# Side-chain swaps in a minibinder against a Streptomyces Mrr domain protein

The target is a Streptomyces protein containing a type IV restriction endonuclease Mrr domain.

Target sequence: MVRDEMTSREYQVGDAITVPWGLDLVQGTVVGAYGEGLGLRVLVEVDLGDGSTEVLPFPPRALEIAQQPEGQSPPGAWVQASRYEESLSRVLSKILHAHVPEWLGGVEVNARLGEAREIDFLAQLPDRLLLVEAKHYRDVQRPLNTSTLDQVEAYLRGLRRNSPPAVALVVTNAKVPLSVIERAEKYREASVPMWVAGWREWDTPVELEMALAEALRFPVSG

Starting binder, 86 residues: MRRRRLSKKYRERLYDEAGDILWDYSKERGIDLGLTDEEEEAVIEFIFGEDMTNYNVMLELLKEILKDPDEFDEVVKYVKKEILGR

Computed backbone of the complex, before any changes:
């Protein structure tokens, strides 16, 4: 049993402490705790910088790391994922303009569909919305998770009733296992217009273009 | 100026990077972690805390726990039993 060894520090109500917040480390005051062992949580009242506060639970080990000068590191895969998405945006635009030459729009990045939803890419085509989610993994041999398709299906269900018809594509640099391909096929059989394609920045985008062509030809009820 | 929680985009990338770290861990040990998608997500959420409030601290926390395979195994066991009811 190693539960107590996961923290080397006791926290007292009233302690001033540095806590993790967003992309920063910020100040807070310990106001309590609950749970025990691995489930122990320290309640910290966090100063949000605008005169407001919020009480949040933290695992003790996260607070320990936040006190350490070397415990901070830059965002790991963020840069690589952003570069992939940038390259994908350009490739998507090129393919779409080639297949829909009458379309004069652009691929919108980090688009919002409604107040709370954000999609990696949106193309507002003449007869449909194209929604694209990108998944970038550090190791291309890591298999894409089927839950990714379920998350995108949830986006489709959340569209307003008066939205134009939408089709969705998941694009990944990762391995696309048969189970993911079959899940997308099952969605399409149920009239949920879902595609998945592998694409890596160094590859000719044959698979991606084939998936897009299918999504563009999918019958949408007007 | 109000300091902000991680956006949904940052949270999604945090999950993706945590999955990469677990993938590397599995390969380094030559083992299959045997986690369903639900189990993996629950383990990550448990380690990160309820709000996932700092990208770098959360990833360092995961890496620190993985330095001790017995600690990681205890976390997985706890999450399966106490969080997922298994």
């Amino acid at each position: 049993m190693v539960r107590d060894e996961m923290t080397s520090r006791e926290y007292q109500v009233g302690d001033a402490i540095t806590v993790p917040w967003g992309l920063d480390l910020v100040q807070g005051t310990v106001v309590g705790a609950y749970g025990e062992g691995l489930g122990l949580r320290v309640l910290v009242e966090v100063d949000l910088g605008d005169g407001s506060t919020e009480v949040l639970p933290f695992p003790p080990r996260a607070l320990e790391i936040a006190q350490q000068p070397e415990g901070q590191s830059p965002p790991g895969a963020w840069v690589q994922a952003s570069r992939y998405e940038e390259s994908l945006s350009r490739v998507l635009s090129k393919i779409l303009h080639a297949h829909v030459p009458e379309w004069l729009g652009g691929v919108e990045v980090n688009a919002r569909l409604g107040e709370a939803r954000e999609i990696d890419f949106l193309a507002q085509l003449p007869d449909r919305l194209l929604l694209v989610e990108a998944k970038h993994y550090r190791d291309v041999q890591r298999p894409l998770n089927t839950s990714t398709l379920d998350q995108v299906e949830a986006y489709l269900r959340g569209l307003r009733r008066n939205s134009p018809p939408a089709v969705a594509l998941v694009v990944t640099n990762a391995k696309v296992p048969l189970s993911v391909i079959e899940r997308a096929e099952k969605y399409r059989e149920a009239s949920v217009p879902m595609w998945v394609a592998g694409w890596r920045e160094w590859d000719t985008p044959v698979e991606l273009e084939m998936a897009l062509a299918e999504a563009l030809r999918f019958p949408v009820s007007g | 100026m109000r300091r902000r929680r991680l956006s949904k985009k940052y949270r999604e990338r945090l999950y993706d990077e945590a999955g990469d770290i677990l993938w590397d861990y599995s390969k380094e040990r030559g083992i299959d972690l045997g986690l369903t998608d639900e189990e993996e997500e629950a383990v990550i959420e448990f380690i990160f805390g309820e709000d996932m409030t700092n990208y770098n601290v959360m990833l360092e926390l995961l890496k620190e726990i993985l330095k001790d395979p017995d600690e990681f195994d205890e976390v997985v066991k706890y999450v399966k039993k106490e969080i997922l009811g298994r």

The binder's opening loop lies against target Trp21 and Leu48. Helix 1 runs past target Trp78 and Glu85 toward Arg138 and Arg142, while helix 3 meets target Pro20 and Ile65. All structures and outcomes here are computed, not measured.

## E12K/E41L/N54D/E74K

The predicted interface for E12K/E41L/N54D/E74K is likely as good as the starting one. In helix 1, binder Lys12 turns a like-charge encounter with target Glu133 into salt bridges with Glu85, Asp120 and Glu133. However, binder Asp54 loses its loop's hydrogen bonds to the backbone of target Gly22 and Asp24. Gain and loss may cancel, and the starting design stays.

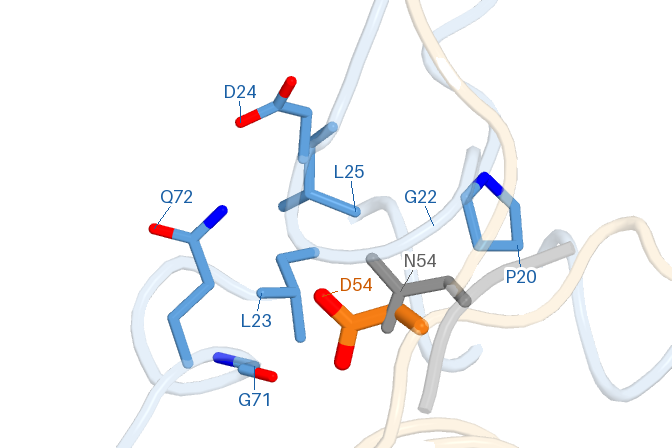
N54D near target Pro20, Gly22 and Asp24, with the old side chain gray, the new one orange and target residues blue. Dashes in these pictures mark polar contacts in a single prediction; only those that persist from model to model count as bonds in the text.

## R3M/E12P/R13F/V75T

Modelling says R3M/E12P/R13F/V75T greatly weakens the interface. No reliable pose emerges, so the new contacts are unknown. The swaps remove the arginines that paired with target Asp24 and Glu85 and put a helix-breaking proline in helix 1; any of these could matter.

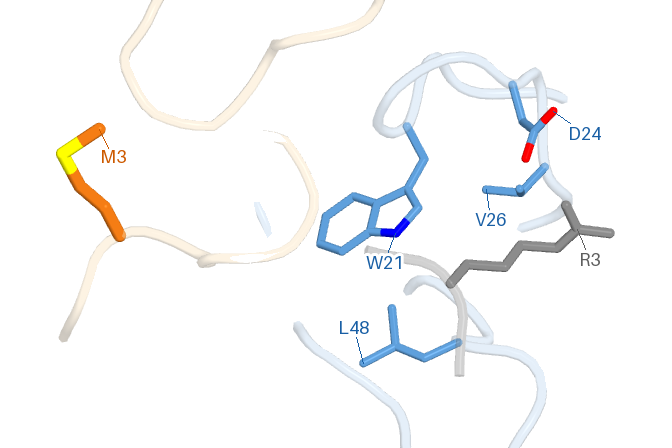
R3M, overlaid on the earlier pose, near target Trp21, Asp24, Val26 and Leu48.

## R2K

Following R2K, the binder is predicted to bind about as strongly as before. In the opening loop, lysine still rests on target Leu48 and Asp50 and adds a salt bridge to Asp50. Either long, positive side chain seems to serve, and Arg2 stays.

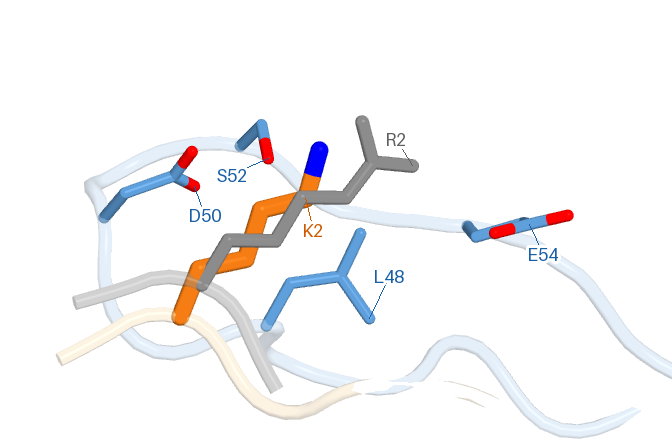
R2K near target Leu48 and Asp50.

## D20N

D20N improves predicted engagement and becomes the best design so far. In helix 1, binder Asp20 formed a salt bridge with target Arg142; asparagine hydrogen-bonds to it instead and still lies against Arg138. Binder Glu17 and Glu40 gain salt bridges to Arg138 and Arg142, respectively. A neutral amide may ease the crowding of negative charge, letting these acids reach the arginines.

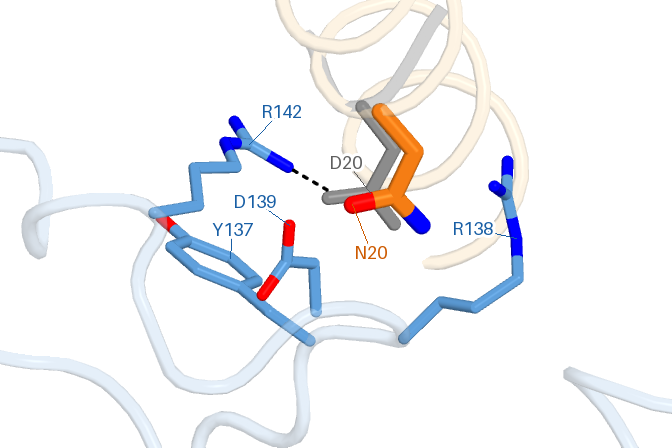
D20N near target Arg138 and Arg142.

## N56S/I65Y

Set against the best design so far, N56S/I65Y is indistinguishable in predicted binding and is not kept. In helix 3, binder Ser56 trades a hydrogen bond to the backbone of target Gln72 for one to Ser73. Binder Tyr65 only grazes the target, as isoleucine did.

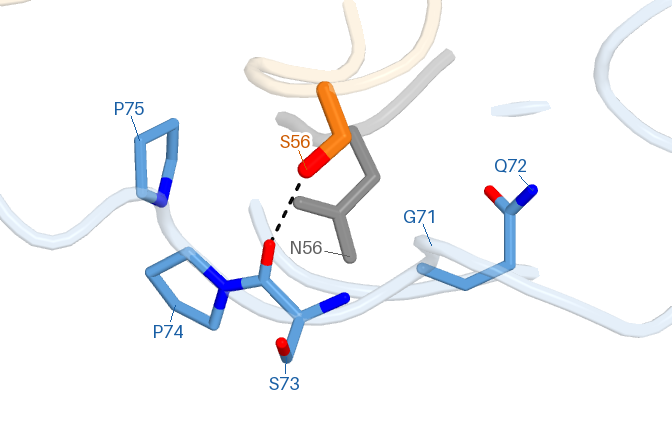
N56S near target Gln72 and Ser73.

## E17W/E40N/M52L/V57I

The predicted interface for E17W/E40N/M52L/V57I is likely worse. Binder positions 17 and 40 lose their salt bridges to target Arg138 and Arg142, a plausible cause. Binder Trp17 and Leu52 settle against target Ala77 and Phe58, respectively, apparently without compensating, while Ile57 keeps valine's partners.

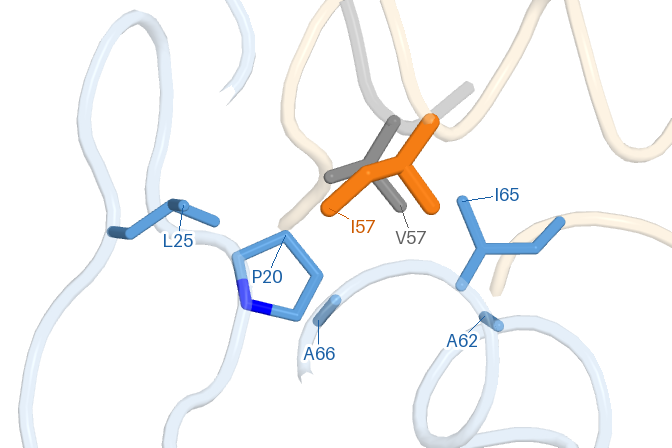
V57I near target Pro20, Ala62, Ile65 and Ala66.

## E12D

Modelling says E12D leaves the interface about as strong, so it is set aside. The shorter acid in helix 1 keeps both the salt bridge to target Arg117 and the unfavorable proximity to Glu133.

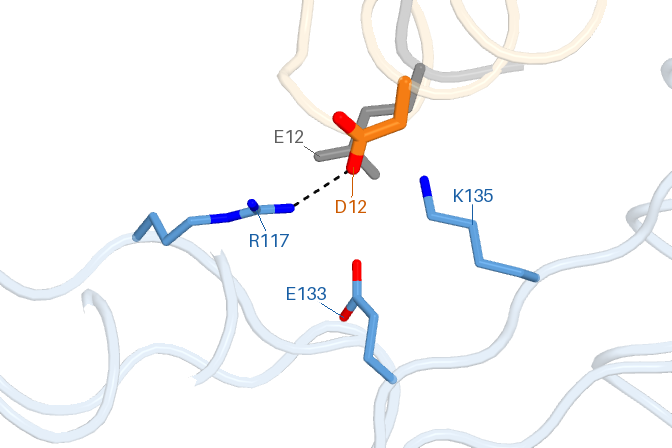
E12D near target Arg117 and Glu133.

## R4K/E12D

Following R4K/E12D, predicted binding is stronger, and both swaps carry forward. Binder Arg4 only brushed target Trp21, whereas Lys4 hydrogen-bonds to it through its own backbone. Binder Asp12 loses the bridge to target Arg117. Since E12D alone changed little, R4K or the pairing probably helps, though a backbone bond does not explain a preference for lysine.

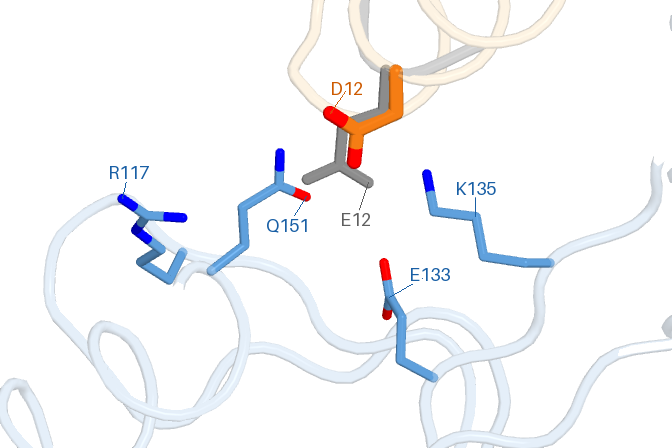
E12D near target Arg117, Glu133 and Lys135.

## D16N/E41Q/Y55W/K63W

D16N/E41Q/Y55W/K63W reduces predicted engagement relative to the best design so far. Neutralizing binder Asp16 in helix 1 removes its salt bridge to target Lys135 and its packing with Lys135 and Tyr137, which may account for the decline. Binder Trp55 retains target Trp78 while shifting from Pro74 to Pro75, and Trp63 finds no lasting partner.

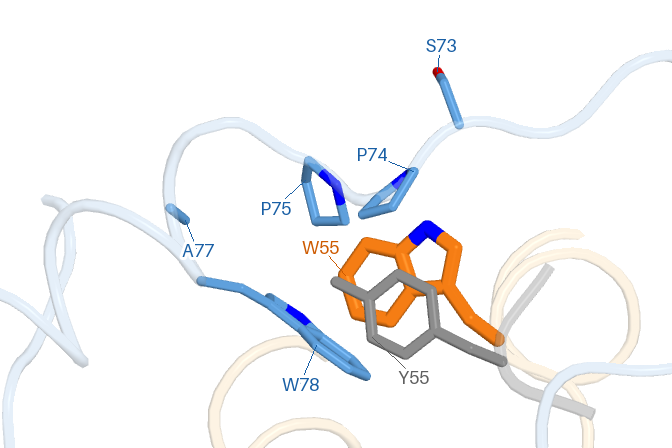
Y55W near target Pro74, Pro75 and Trp78.

## R5M/D12N/D24Y/E64Q

The R5M/D12N/D24Y/E64Q design is far inferior in predicted binding. Two salt bridges disappear with the swapped side chains: binder Arg5 to target Glu54, and binder Asp24 to target Arg138. The opening loop also loses hydrogen bonds to target Trp21 and Leu48. Removing the like charge at binder position 12 apparently cannot offset these losses.

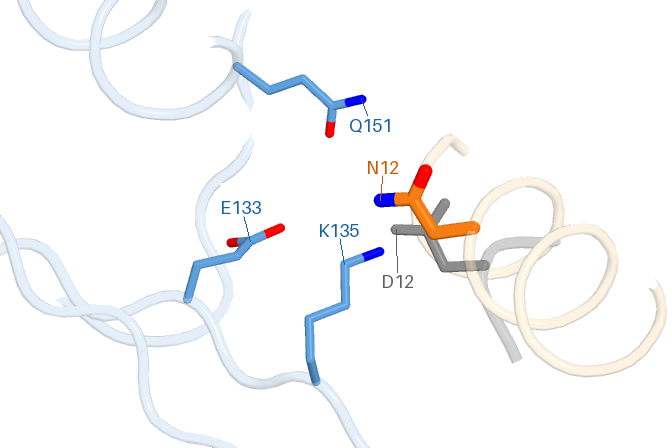
D12N near target Glu133 and Lys135.

## N20T/F46E/N54H/V57F

The predicted interface for N20T/F46E/N54H/V57F is likely far worse. Binder Phe46 in helix 2 lay against target Leu38 and Arg41; glutamate holds neither. Binder His54 gives up asparagine's hydrogen bonds to target Gly22 and Asp24. Binder Thr20 keeps its partners and Phe57 reaches more, so positions 46 and 54 are the likelier causes, although neither is isolated.

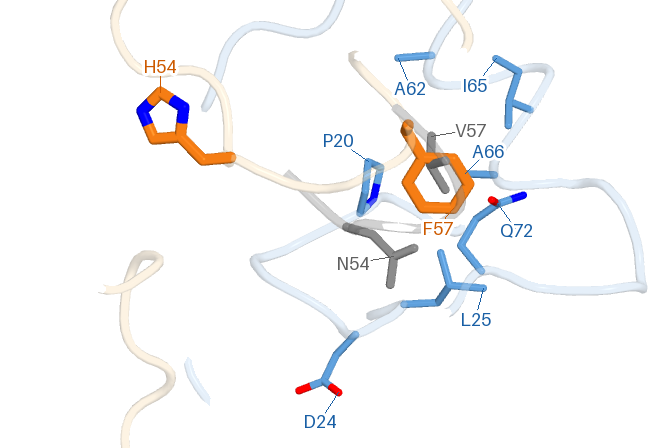
V57F/N54H near target Pro20, Asp24, Leu25 and Ile65.

## L6P

Modelling says L6P leaves the interface about as strong, and it is not kept. Proline in the opening loop gives up most of leucine's contact with target Gly22 and Leu23. Binder Tyr10 picks up Gly22, perhaps making up the difference.

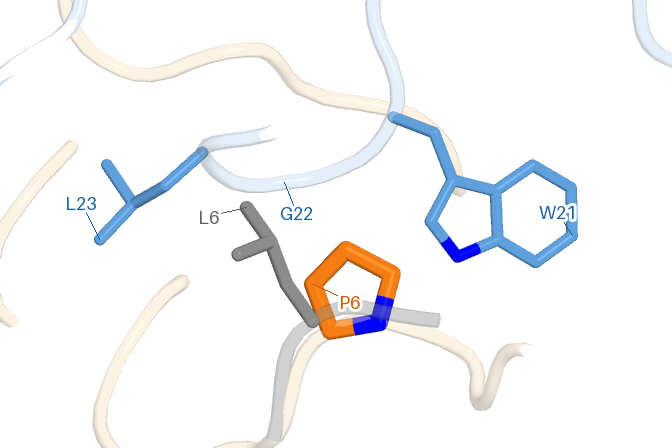
L6P near target Gly22 and Leu23.

## E41V/E50F/N56Y/D73E

Following E41V/E50F/N56Y/D73E, predicted binding is stronger, making this the best design so far. Binder Phe50, in a loop, extends glutamate's contact with target Pro57 to Phe58. Binder Tyr56 lies against target Glu70 and Gln72, where asparagine only skimmed Gln72. Binder Val41 and Glu73 make little or no contact. The broad aromatic rings plausibly help by covering more surface, but no design separates the four swaps.

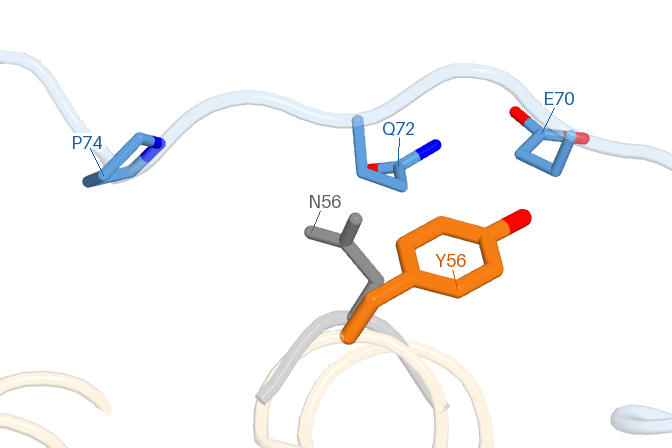
N56Y near target Glu70 and Gln72.

## K8M/L14P/N20Q/M52S

K8M/L14P/N20Q/M52S sharply reduces predicted engagement. Binder Met8 cannot keep lysine's salt bridges to target Asp120 and Glu133, and Gln20 loses the hydrogen bond to target Arg142. Binder Ser52 abandons methionine's contacts with target Trp21, Gly22 and Leu56. Pro14 may also distort the binder's first helix, leaving several possible causes.

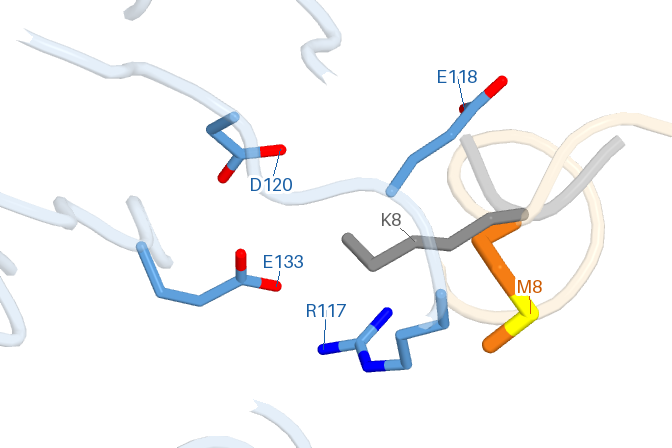
K8M near target Arg117, Glu118, Asp120 and Glu133.

## E40I/E60K

Set against the best design so far, E40I/E60K is inferior in predicted binding. Binder Ile40 in helix 2 cannot form glutamate's salt bridge to target Arg142, while Lys60 still rests on target Ile65. As with E40N, losing that bridge is a plausible explanation.

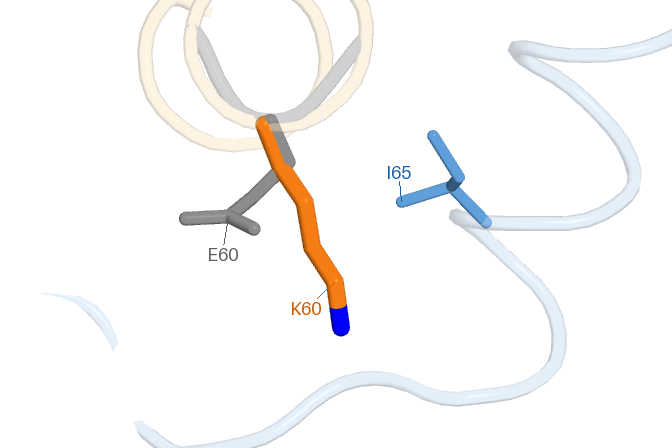
E60K near target Ile65.

## D12V/N20R

The predicted interface for D12V/N20R is likely far worse. The binder shifts, and neither new side chain holds a contact. Binder Asn20 had hydrogen-bonded to target Arg138 and Arg142, so a bulky positive replacement may be repelled, though D12V could contribute too.

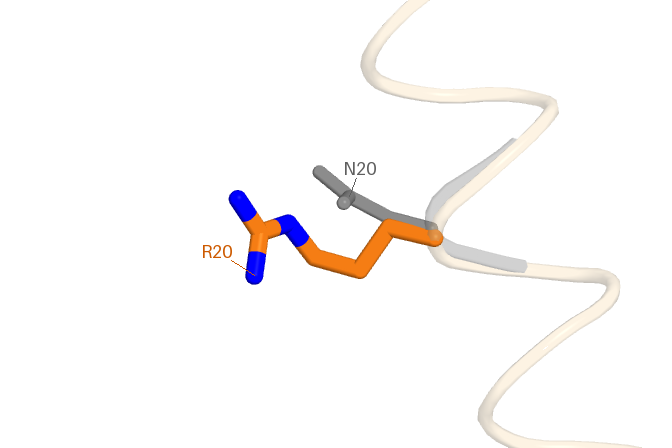
N20R, with the old binder overlaid on the new pose and no target residue close enough to draw.

## The final design

The best design overall carries R4K/E12D/D20N/E41V/E50F/N56Y/D73E. Its predicted binding is far better than the starting design's, and its interface is modelled with confidence.

Final sequence: MRRKRLSKKYRDRLYDEAGNILWDYSKERGIDLGLTDEEEVAVIEFIFGFDMTNYYVMLELLKEILKDPDEFEEVVKYVKKEILGR

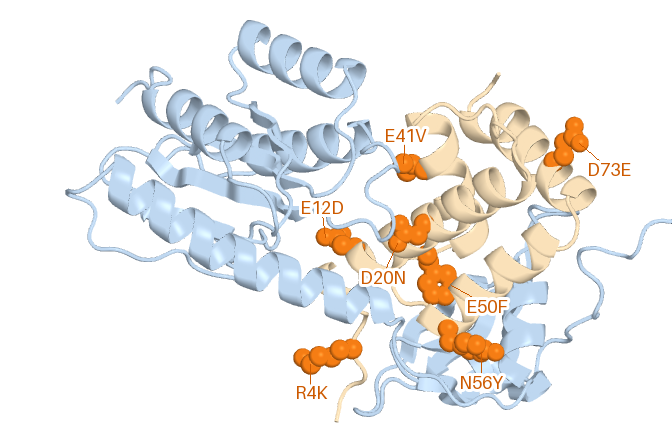
The final complex, with the target pale blue, the binder pale orange and side chains that differ from the start as orange spheres.

## What this target wants from a binder

The predictions favor matching charges along the site. Binder Arg5, Lys8, Lys9 and Arg13 meet the target's acids Glu54, Glu85, Asp120 and Glu133. Binder Asp16, Glu17, Asp24 and Glu40 meet target Lys135, Arg138 and Arg142. Amid these acids, binder position 20 does best as a small, neutral asparagine, the clearest single-swap result.

Elsewhere, the predictions favor nonpolar and aromatic packing: binder Phe46 on target Leu38, Phe50 on Pro57 and Phe58, Met52 on Trp21, Tyr55 on Trp78, and Tyr56 on Glu70 and Gln72. Binder Asn54 adds hydrogen bonds to the target's backbone. Binder positions 2, 6 and 12 tolerate some change.

The predictions argue against removing those salt bridges, making binder position 46 or 52 polar, putting arginine at position 20, or placing proline in helix 1. These cautions come from combined swaps, so each remains an inference.